The target is a DNA-binding transcriptional regulator of the MarR family.

Target sequence: MKHRLVYLLNVGHRRLQRWSQARAARGGVTAAQSGLLFFLGTHDGALMSEAAAALDLGAPGMSGLADRTERAGLIERRADENDGRASRLWLTDAGRSARQRAKAGMTDLNARLTEGFTEAEIDVVARWLTSLQTRFPVAGDEGDGGDGGDERDERDD

Starting minibinder sequence: DKLKKKLEKAKKAYEKAALKFLKQIAEFFKNNPNLEDNDKFYVVVFTGMDKLQKLEKEIEKLEKELQ

Predicted starting complex, target first:
């Protein structure tokens, strides 16, 4: 068989992930931090709880991310005026600059991914990748309430 | 043994996260065909990448421990 698509997909993903991580390390901003900066780009002053929901993080994960991002000088934390127990997150000037660099990095990444291929060829690849969702459905995907087996914790051990 | 069960659980979590990520991207393109300067798209991309990267690291660690 000339093309082993599952193998090629896995190898390509690993190479892309490692390349992206190395580049982020050089720029000093992780994927998680970039996600937070992009969220605040349109929701400056958002509550920590709002950012946690947008980034699909639990409270400890969001707190750690905010700590690291604030230590990097990219955001500021301020108490909410209406509830002093709640914190709001604000972009700094350095945070806005880092967001722009992350955006430029995504543009460069897309150019690398598409190099050597026509738009029509890339459209075929995109259509194929999108189709994988319907070909390999996950239980509970359609909101049927059948998720009892999906996120189950096997509490034997 | 216990490590093999942890590895299979991590692989299943990765598969679920990967499919959720693709579903979110597909839904986003369906609803937002013009992608220029769309911070919401970048939030989805970076959040999904971070989650998958963490799970891949966990899987690699567990595979190493089983060797």
């Amino acid at each position: 068989m000339k093309h082993r698509l599952v193998y090629l997909l896995n190898v390509g993903h690993r190479r892309l992930q490692r390349w992206s991580q190395a580049r982020a390390a050089r720029g000093g901003v992780t994927a998680a931090q970039s996600g937070l900066l992009f969220f605040l780009g349109t929701h400056d002053g958002a509550l920590m709880s709002e950012a946690a929901a947008a980034l699909d993080l639990g409270a400890p994960g969001m707190s750690g991310l905010a700590d690291r991002t604030e230590r990097a000088g990219l955001i500021e934390r301020r108490a909410d005026e209406n509830d002093g127990r709640a914190s709001r997150l604000w972009l700094t000037d350095a945070g806005r600059s880092a967001r722009q660099r992350a955006k430029a990095g995504m543009t460069d990444l897309n150019a690398r991914l598409t190099e050597g291929f026509t738009e029509a060829e890339i459209d075929v690849v995109a259509r194929w990748l999108t189709s994988l969702q319907t070909r390999f459905p996950v239980a509970g995907d359609e909101g049927d309430g059948g998720d009892g087996g999906d996120e189950r914790d096997e509490r034997d051990d | 043994d216990k490590l093999k069960k942890k590895l299979e659980k991590a692989k299943k979590a990765y598969e679920k996260a990967a499919l959720k990520f693709l579903k979110q991207i597909a839904e986003f393109f369906k609803n937002n065909p013009n992608l220029e300067d769309n911070d919401k798209f970048y939030v989805v991309v970076f959040t999904g990448m971070d989650k998958l990267q963490k799970l891949e690291k966990e899987i690699e660690k567990l595979e190493k421990e089983l060797q």

Every structure and every effect on binding described here comes from computer prediction, not from measurement.

What does Val45→Asp, in the binder's second helix, do to the starting design?

Result: Predicted binding is reduced. The swap trades a small hydrophobic side chain for a charged one, but neither version settles into a reliable position on the target, so contacts cannot explain the drop. The starting design remains the baseline.

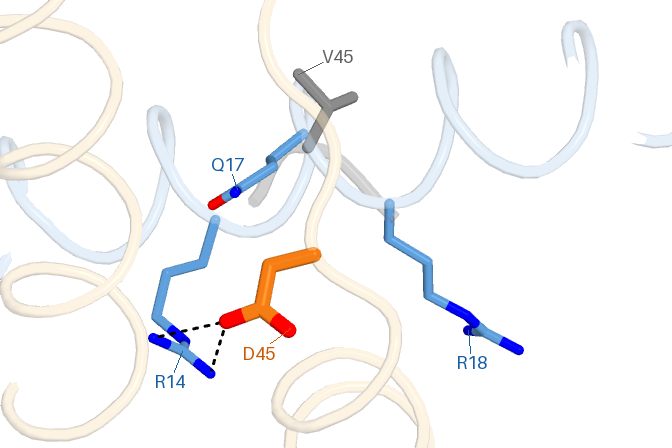
Val45→Asp near target Arg14, Gln17 and Arg18, with the old binder overlaid on the new pose, the old side chain gray, the new one orange and target residues blue. Throughout, dashed lines are the polar contacts of just the one model drawn; the discussion ignores those that don't recur across predictions.

How does a candidate with Lys40→Asp, also in the second helix, compare?

Result: The predicted effect is positive. The baseline has no dependable binding position, whereas this candidate docks with Asp40 grazing target Thr42 and His43. A shorter, acidic side chain may suit this edge of the site, though such light contact is only weak evidence. Asp40 is carried forward.

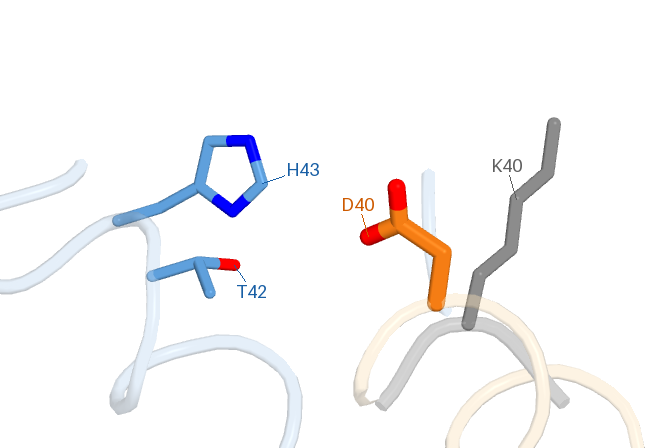
Lys40→Asp with target Thr42 and His43.

What happens with Lys5→Thr, early in the binder's first helix?

Result: Predicted binding is essentially unchanged. Neither the lysine nor the threonine keeps in contact with the target, which probably explains why losing the charge matters so little. The baseline keeps Lys5.

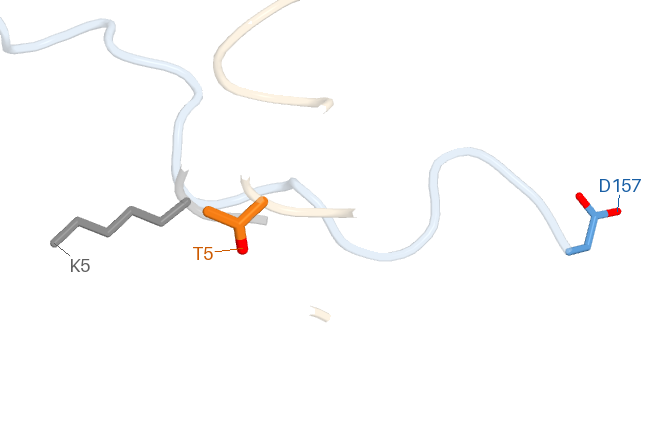
Lys5→Thr with target Asp157.

What is the effect of Phe46→Ala in the binder's second helix?

Result: Predicted affinity decreases. In the baseline, the phenylalanine ring nestles against target Ala31, Ser34, Phe38 and Met106, a largely nonpolar patch. With alanine, the binder can no longer be placed reliably. A methyl group presumably cannot fill the space the ring occupies, which suggests that Phe46 is an anchor. It stays.

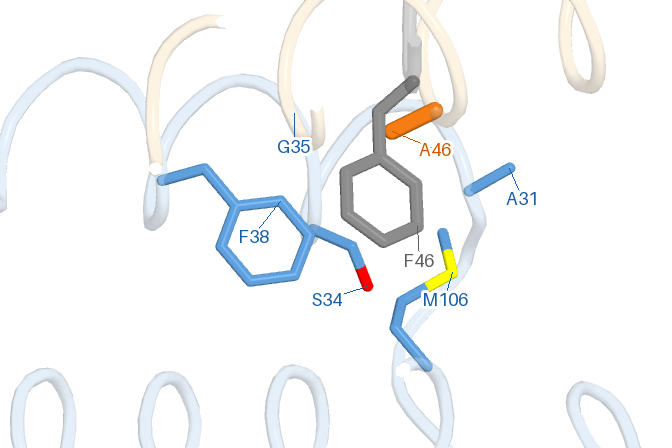
Phe46→Ala with target Ala31, Ser34, Gly35, Phe38 and Met106.

How does Leu22→Ser, in the binder's first helix, affect the prediction?

Result: Computed binding goes up. Leucine and serine both just brush target Gln133, so the contacts show no clear cause. A small polar group may simply be more comfortable than a hydrophobic one beside a glutamine at the rim of the interface. Ser22 joins the baseline.

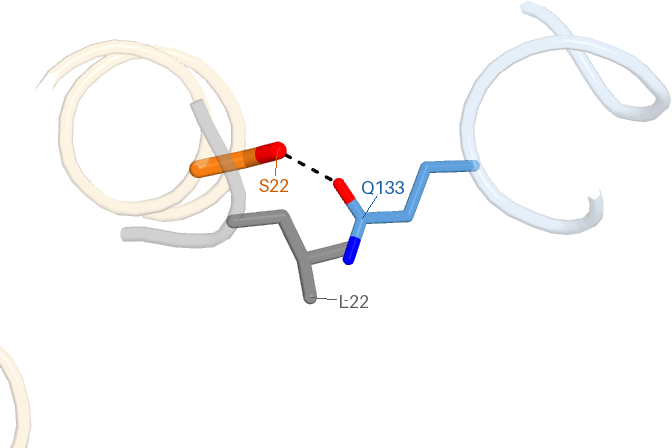
Leu22→Ser with target Gln133.

What follows from pairing Asp1→Ser, at the binder's N-terminus, with Ala17→Val in its first helix?

Result: Predicted binding is improved. Neither position has a lasting contact with the target before or after. The visible change is elsewhere: binder Lys51 now rests against target Asp56 and hydrogen-bonds to its backbone. The benefit may therefore be indirect, and it cannot be assigned to either swap alone. Both are carried forward.

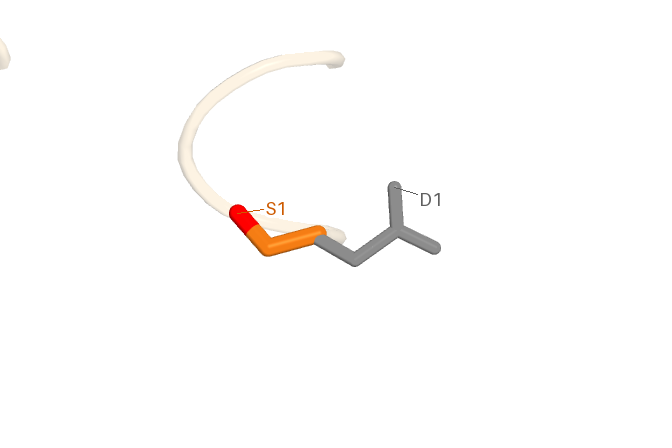
Asp1→Ser, with the old binder overlaid on the new pose and no target residue near enough to draw.

What does the charge reversal Glu58→Lys do in the binder's second helix?

Result: The predicted effect is neutral. Position 58 does not engage the target with either charge. Elsewhere, binder Glu15 comes close to the similarly charged target Asp141, apparently at little net cost. Glu58 is retained.

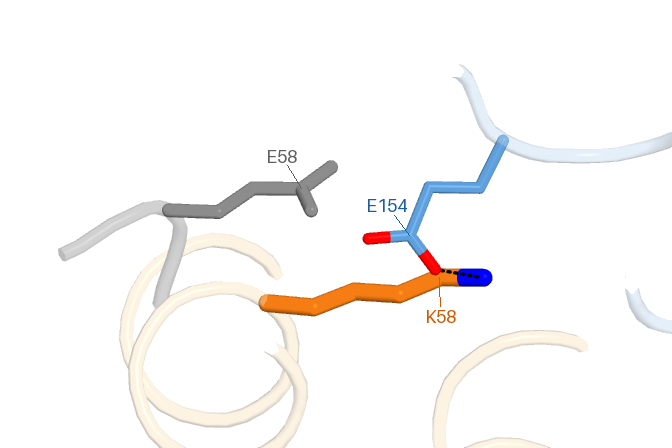
Glu58→Lys with target Glu154.

How does a candidate fare with Lys51→Tyr and Glu56→Arg, both in the second helix?

Result: Computed binding goes down sharply. Binder Lys51 lies along target Asp56, forming a salt bridge with its side chain and a hydrogen bond to its backbone; tyrosine only skims that residue. Binder Glu56 lightly touches target Gln17, while arginine finds no regular partner. Losing the lysine's interactions seems the larger cost, but the pair does not isolate it. Neither swap is kept.

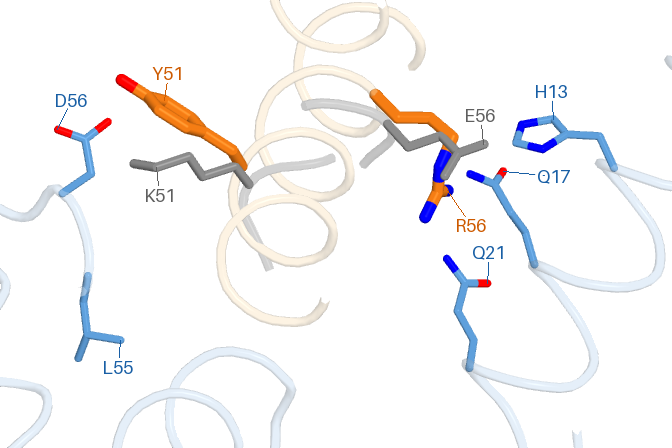
Lys51→Tyr and Glu56→Arg with target His13, Gln17, Gln21, Leu55 and Asp56.

What about Lys51→Glu on its own?

Result: Predicted affinity decreases steeply. The lysine's salt bridge, backbone hydrogen bond and close fit with target Asp56 all disappear, and a negative charge now sits near that aspartate. Glutamate's carboxylate also cannot donate a hydrogen bond to a backbone carbonyl. Lost attraction and added repulsion probably act together, and the baseline keeps Lys51.

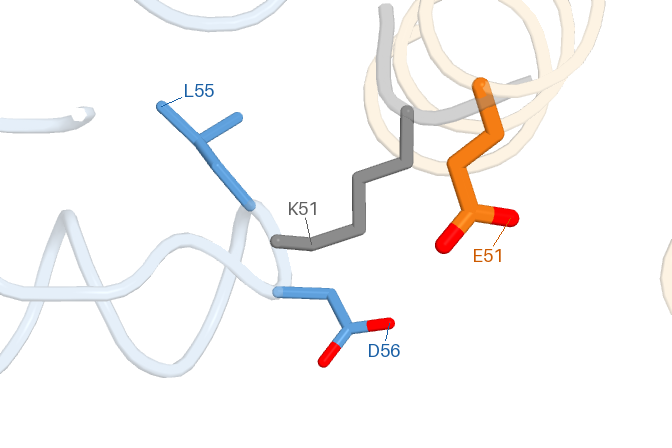
Lys51→Glu with target Leu55 and Asp56.

What comes of combining Phe46→Met and Gln53→Asn in the binder's second helix?

Result: The predicted effect is negative. Methionine reaches the same target residues as the ring, Ala31, Ser34, Phe38 and Met106, and adds Gly35. Binder Asp39 also gains a salt bridge with target Lys103. Asn53, however, loses the glutamine's faint contacts with target Gln21 and Ala31. A flexible chain may fit the patch less snugly than a flat ring, though either swap could be responsible. The baseline stands.

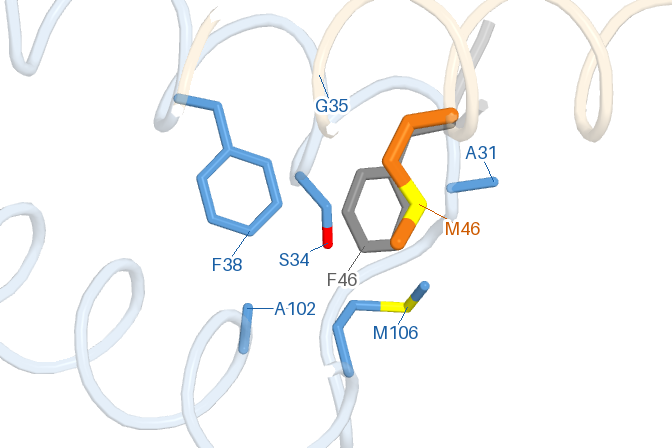
Phe46→Met with target Ala31, Ser34, Gly35, Phe38, Ala102 and Met106.

How do Tyr14→His in the binder's first helix and Asp40→Asn in its second perform together?

Result: Predicted binding is reduced. Position 14 still grazes target His13, and position 40 still grazes target Thr42 and His43, so the contacts do not account for the decline. The smaller ring or the missing negative charge could matter, but this candidate cannot distinguish them. Tyr14 and Asp40 both stay.

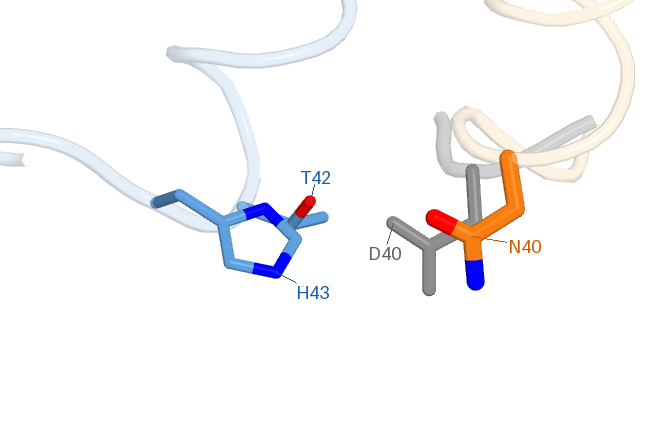
Asp40→Asn with target Thr42 and His43.

What does Glu60→Asp, late in the binder's second helix, change?

Result: Predicted affinity stays about level. The glutamate has no consistent partner, while the shorter aspartate forms a salt bridge with target Arg14. Exposed ion pairs compete with water and often contribute little, which may be the case here. The swap is not adopted.

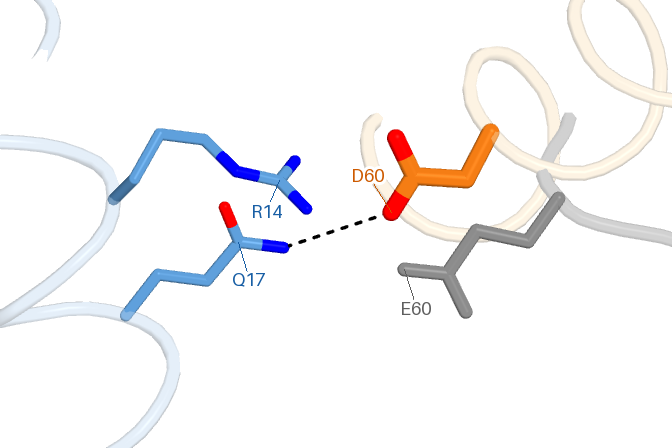
Glu60→Asp with target Arg14 and Gln17.

How does the binder respond to Phe46→Leu?

Result: The predicted effect is strongly negative. Leucine still meets target Ala31, Ser34 and Phe38 and picks up Gly35, but it does not reach Met106. The salt bridge between binder Asp37 and target Lys103 is lost too. Together with the alanine and methionine candidates, this suggests that being hydrophobic is not enough here, and that the ring's shape and reach matter. Phe46 remains.

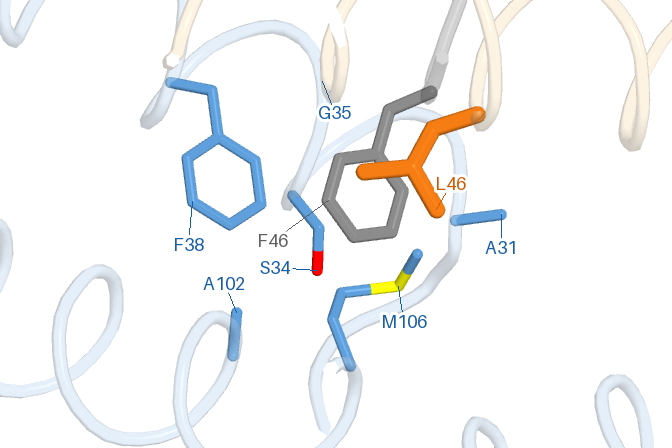
Phe46→Leu with target Ala31, Ser34, Gly35, Phe38, Ala102 and Met106.

What happens when Lys20→Glu in the binder's first helix accompanies Glu36→Lys in the loop between its helices?

Result: Computed binding goes down. Binder Lys20 loses its salt bridge with target Asp56, and binder Glu36 loses its hydrogen bond to target Asn110; neither replacement finds a stable partner. Binder Lys51 also gives up its hydrogen bond to the Asp56 backbone. Closer contact between binder Ser22 and target Gln133 evidently does not compensate. The blame cannot be divided between the swaps, and both are dropped.

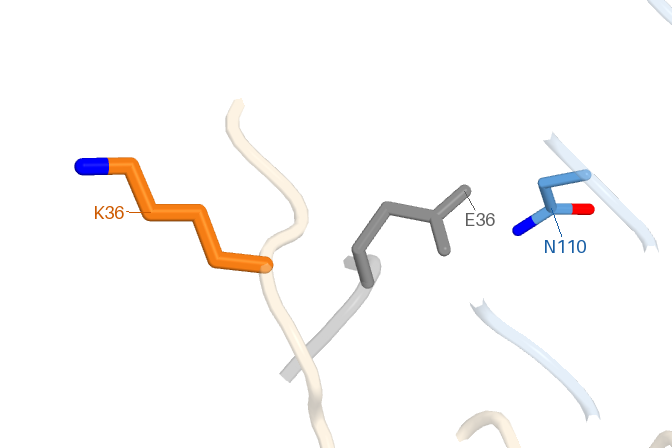
Glu36→Lys with target Asn110.

What is the outcome of Phe29→Glu in the binder's first helix together with Pro33→Lys in the connecting loop?

Result: Predicted affinity increases. Neither position holds a contact with the target in either version, but the binder shifts on the target's surface. Binder Glu36 gains a backbone hydrogen bond with target Lys103, and binder Phe46 now also presses against target Ala102. Removing a bulky ring and a rigid proline may let the loop and second helix settle differently, although their separate roles are unknown. This candidate becomes the baseline.

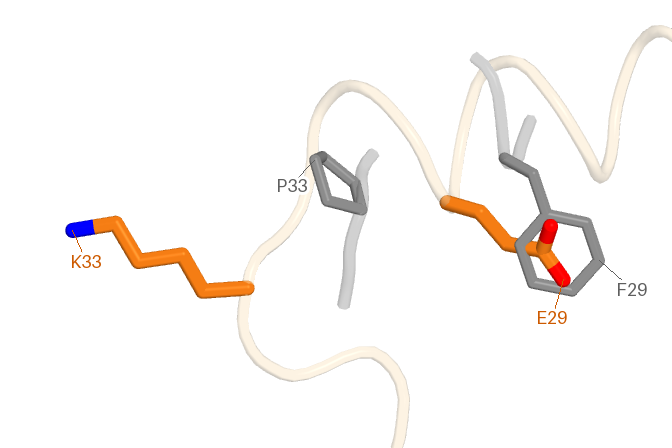
Phe29→Glu and Pro33→Lys, with no target residue near enough to draw.

What does Lys51→His do in the binder's second helix?

Result: Predicted binding is more or less unchanged. The salt bridge with target Asp56 goes, but the pose adjusts, and histidine stays against Asp56 while hydrogen-bonding to the backbone of both that residue and target Leu55. Tyrosine and glutamate make no such bonds, so gripping this stretch of backbone may matter more than carrying a positive charge. The baseline keeps Lys51.

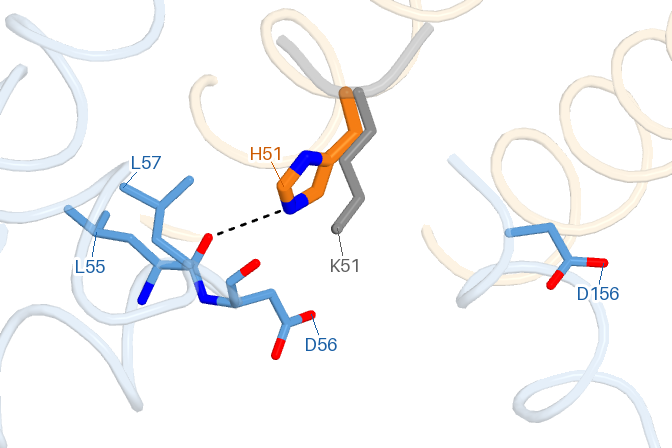
Lys51→His with target Leu55, Asp56, Leu57 and Asp156.

How does Lys9→Arg, in the binder's first helix, compare with the baseline?

Result: Computed binding holds roughly steady. Lysine makes only glancing contact with Arg152 in the target's tail, and arginine makes no persistent contact. The swap preserves the charge at a position that seems to contribute little, and it is not taken up.

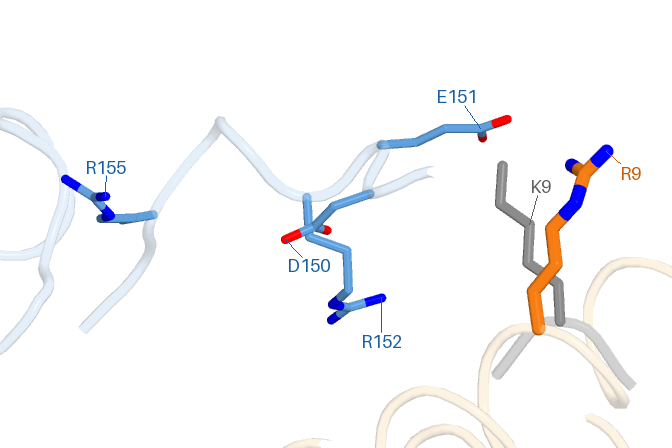
Lys9→Arg with target Asp150, Glu151, Arg152 and Arg155.

What results from Lys33→Asp in the binder's loop plus Tyr42→Lys in its second helix?

Result: Predicted binding is greatly reduced. Position 33 stays clear of the target either way. Binder Tyr42 lies against target Phe38, Lys103 and Met106, while lysine keeps Phe38 and Met106 but loses Lys103. Neighboring contacts also go: binder Glu36 with target Lys103, binder Asp39 with target Phe38, and binder Phe46 with target Ala102. A positive chain in place of a broad ring plausibly suits this nonpolar, lysine-flanked surface poorly, but the loop swap may contribute. Neither is kept.

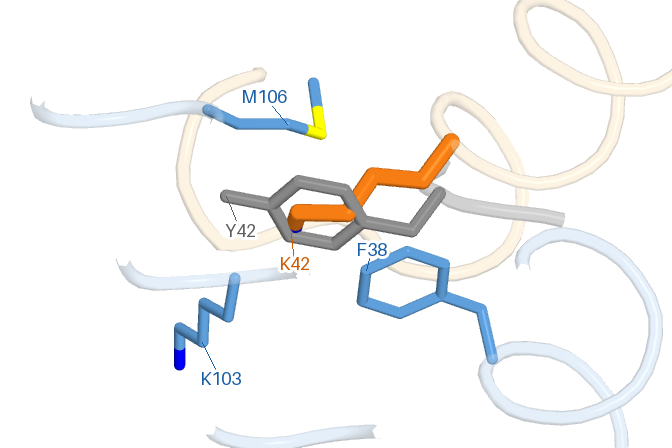
Tyr42→Lys with target Phe38, Lys103 and Met106.

How does a candidate carrying Asp39→Trp and Lys51→Arg, both in the second helix, turn out?

Result: Predicted affinity decreases by a wide margin. Binder Asp39 sits against target Phe38 and Thr42 and forms a salt bridge with Arg99. Tryptophan spreads across these residues and target Lys103, but cannot form the ion pair. Arg51 preserves the salt bridge with target Asp56 while losing the backbone hydrogen bond and close fit. Binder Phe46 loses target Ala102, although binder Glu15 gains target Val138. Either swap could drive the loss, and the added bulk does not appear to make up for the missing polar interactions. The baseline stands.

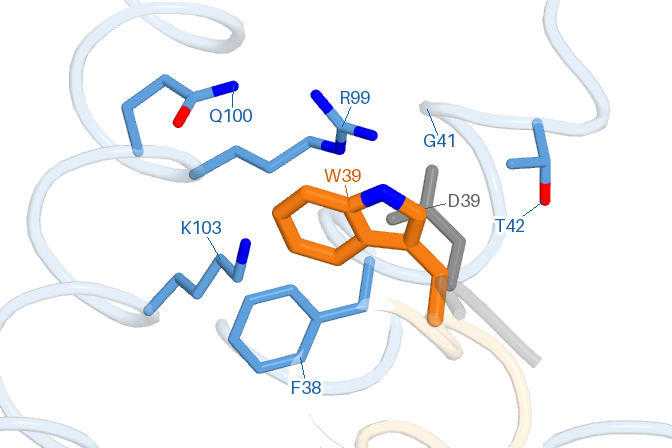
Asp39→Trp with target Phe38, Gly41, Thr42, Arg99, Gln100 and Lys103.

The best design overall carries Asp1→Ser, Ala17→Val, Leu22→Ser, Phe29→Glu, Pro33→Lys and Lys40→Asp. Its predicted binding is greatly improved over the start, and its interface is modelled with confidence.

Final sequence: SKLKKKLEKAKKAYEKVALKFSKQIAEFEKNNKNLEDNDDFYVVVFTGMDKLQKLEKEIEKLEKELQ

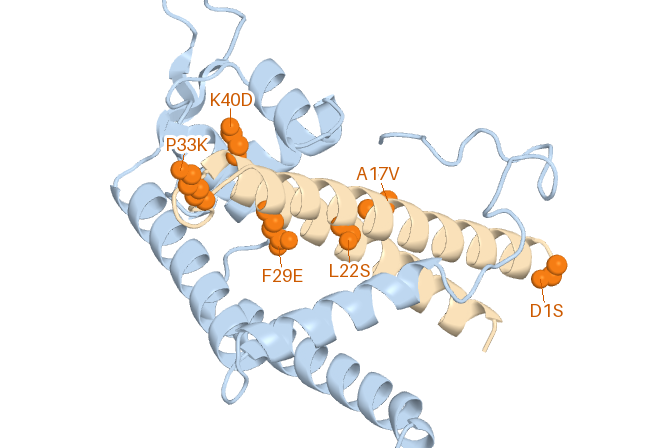
The whole final complex, with the target pale blue, the binder pale orange and side chains that differ from the start shown as orange spheres.

The predictions favor a binder whose second helix presents an aromatic center to the target. Phe46 covers target Ala31, Ser34, Phe38, Ala102 and Met106, while Tyr42 lies on target Phe38, Lys103 and Met106. Smaller side chains complete this surface: binder Val43 meets target Phe38 and Phe39, Val45 meets target Met106, Thr47 meets target Leu55, and Asp50 meets target Ala31 and Ala32.

Around that center, the predictions favor well-placed polar groups. Position 51 appears to need a hydrogen-bond donor that fits against the backbone at target Asp56, as lysine and histidine do. Acidic binder Asp39 pairs with target Arg99, binder Glu36 makes a backbone hydrogen bond with target Lys103, and binder Glu56 hydrogen-bonds to target Gln17. The retained swaps lie at the margins or away from the target, so their predicted benefit probably comes from how they seat these residues.

The clearest things to avoid are a smaller, nonaromatic side chain at binder position 46 and an acidic one at 45 or 51. Replacing Tyr42 or Asp39, or reversing the charges at 20 and 36, also looks unfavorable, though those swaps are tested only in pairs.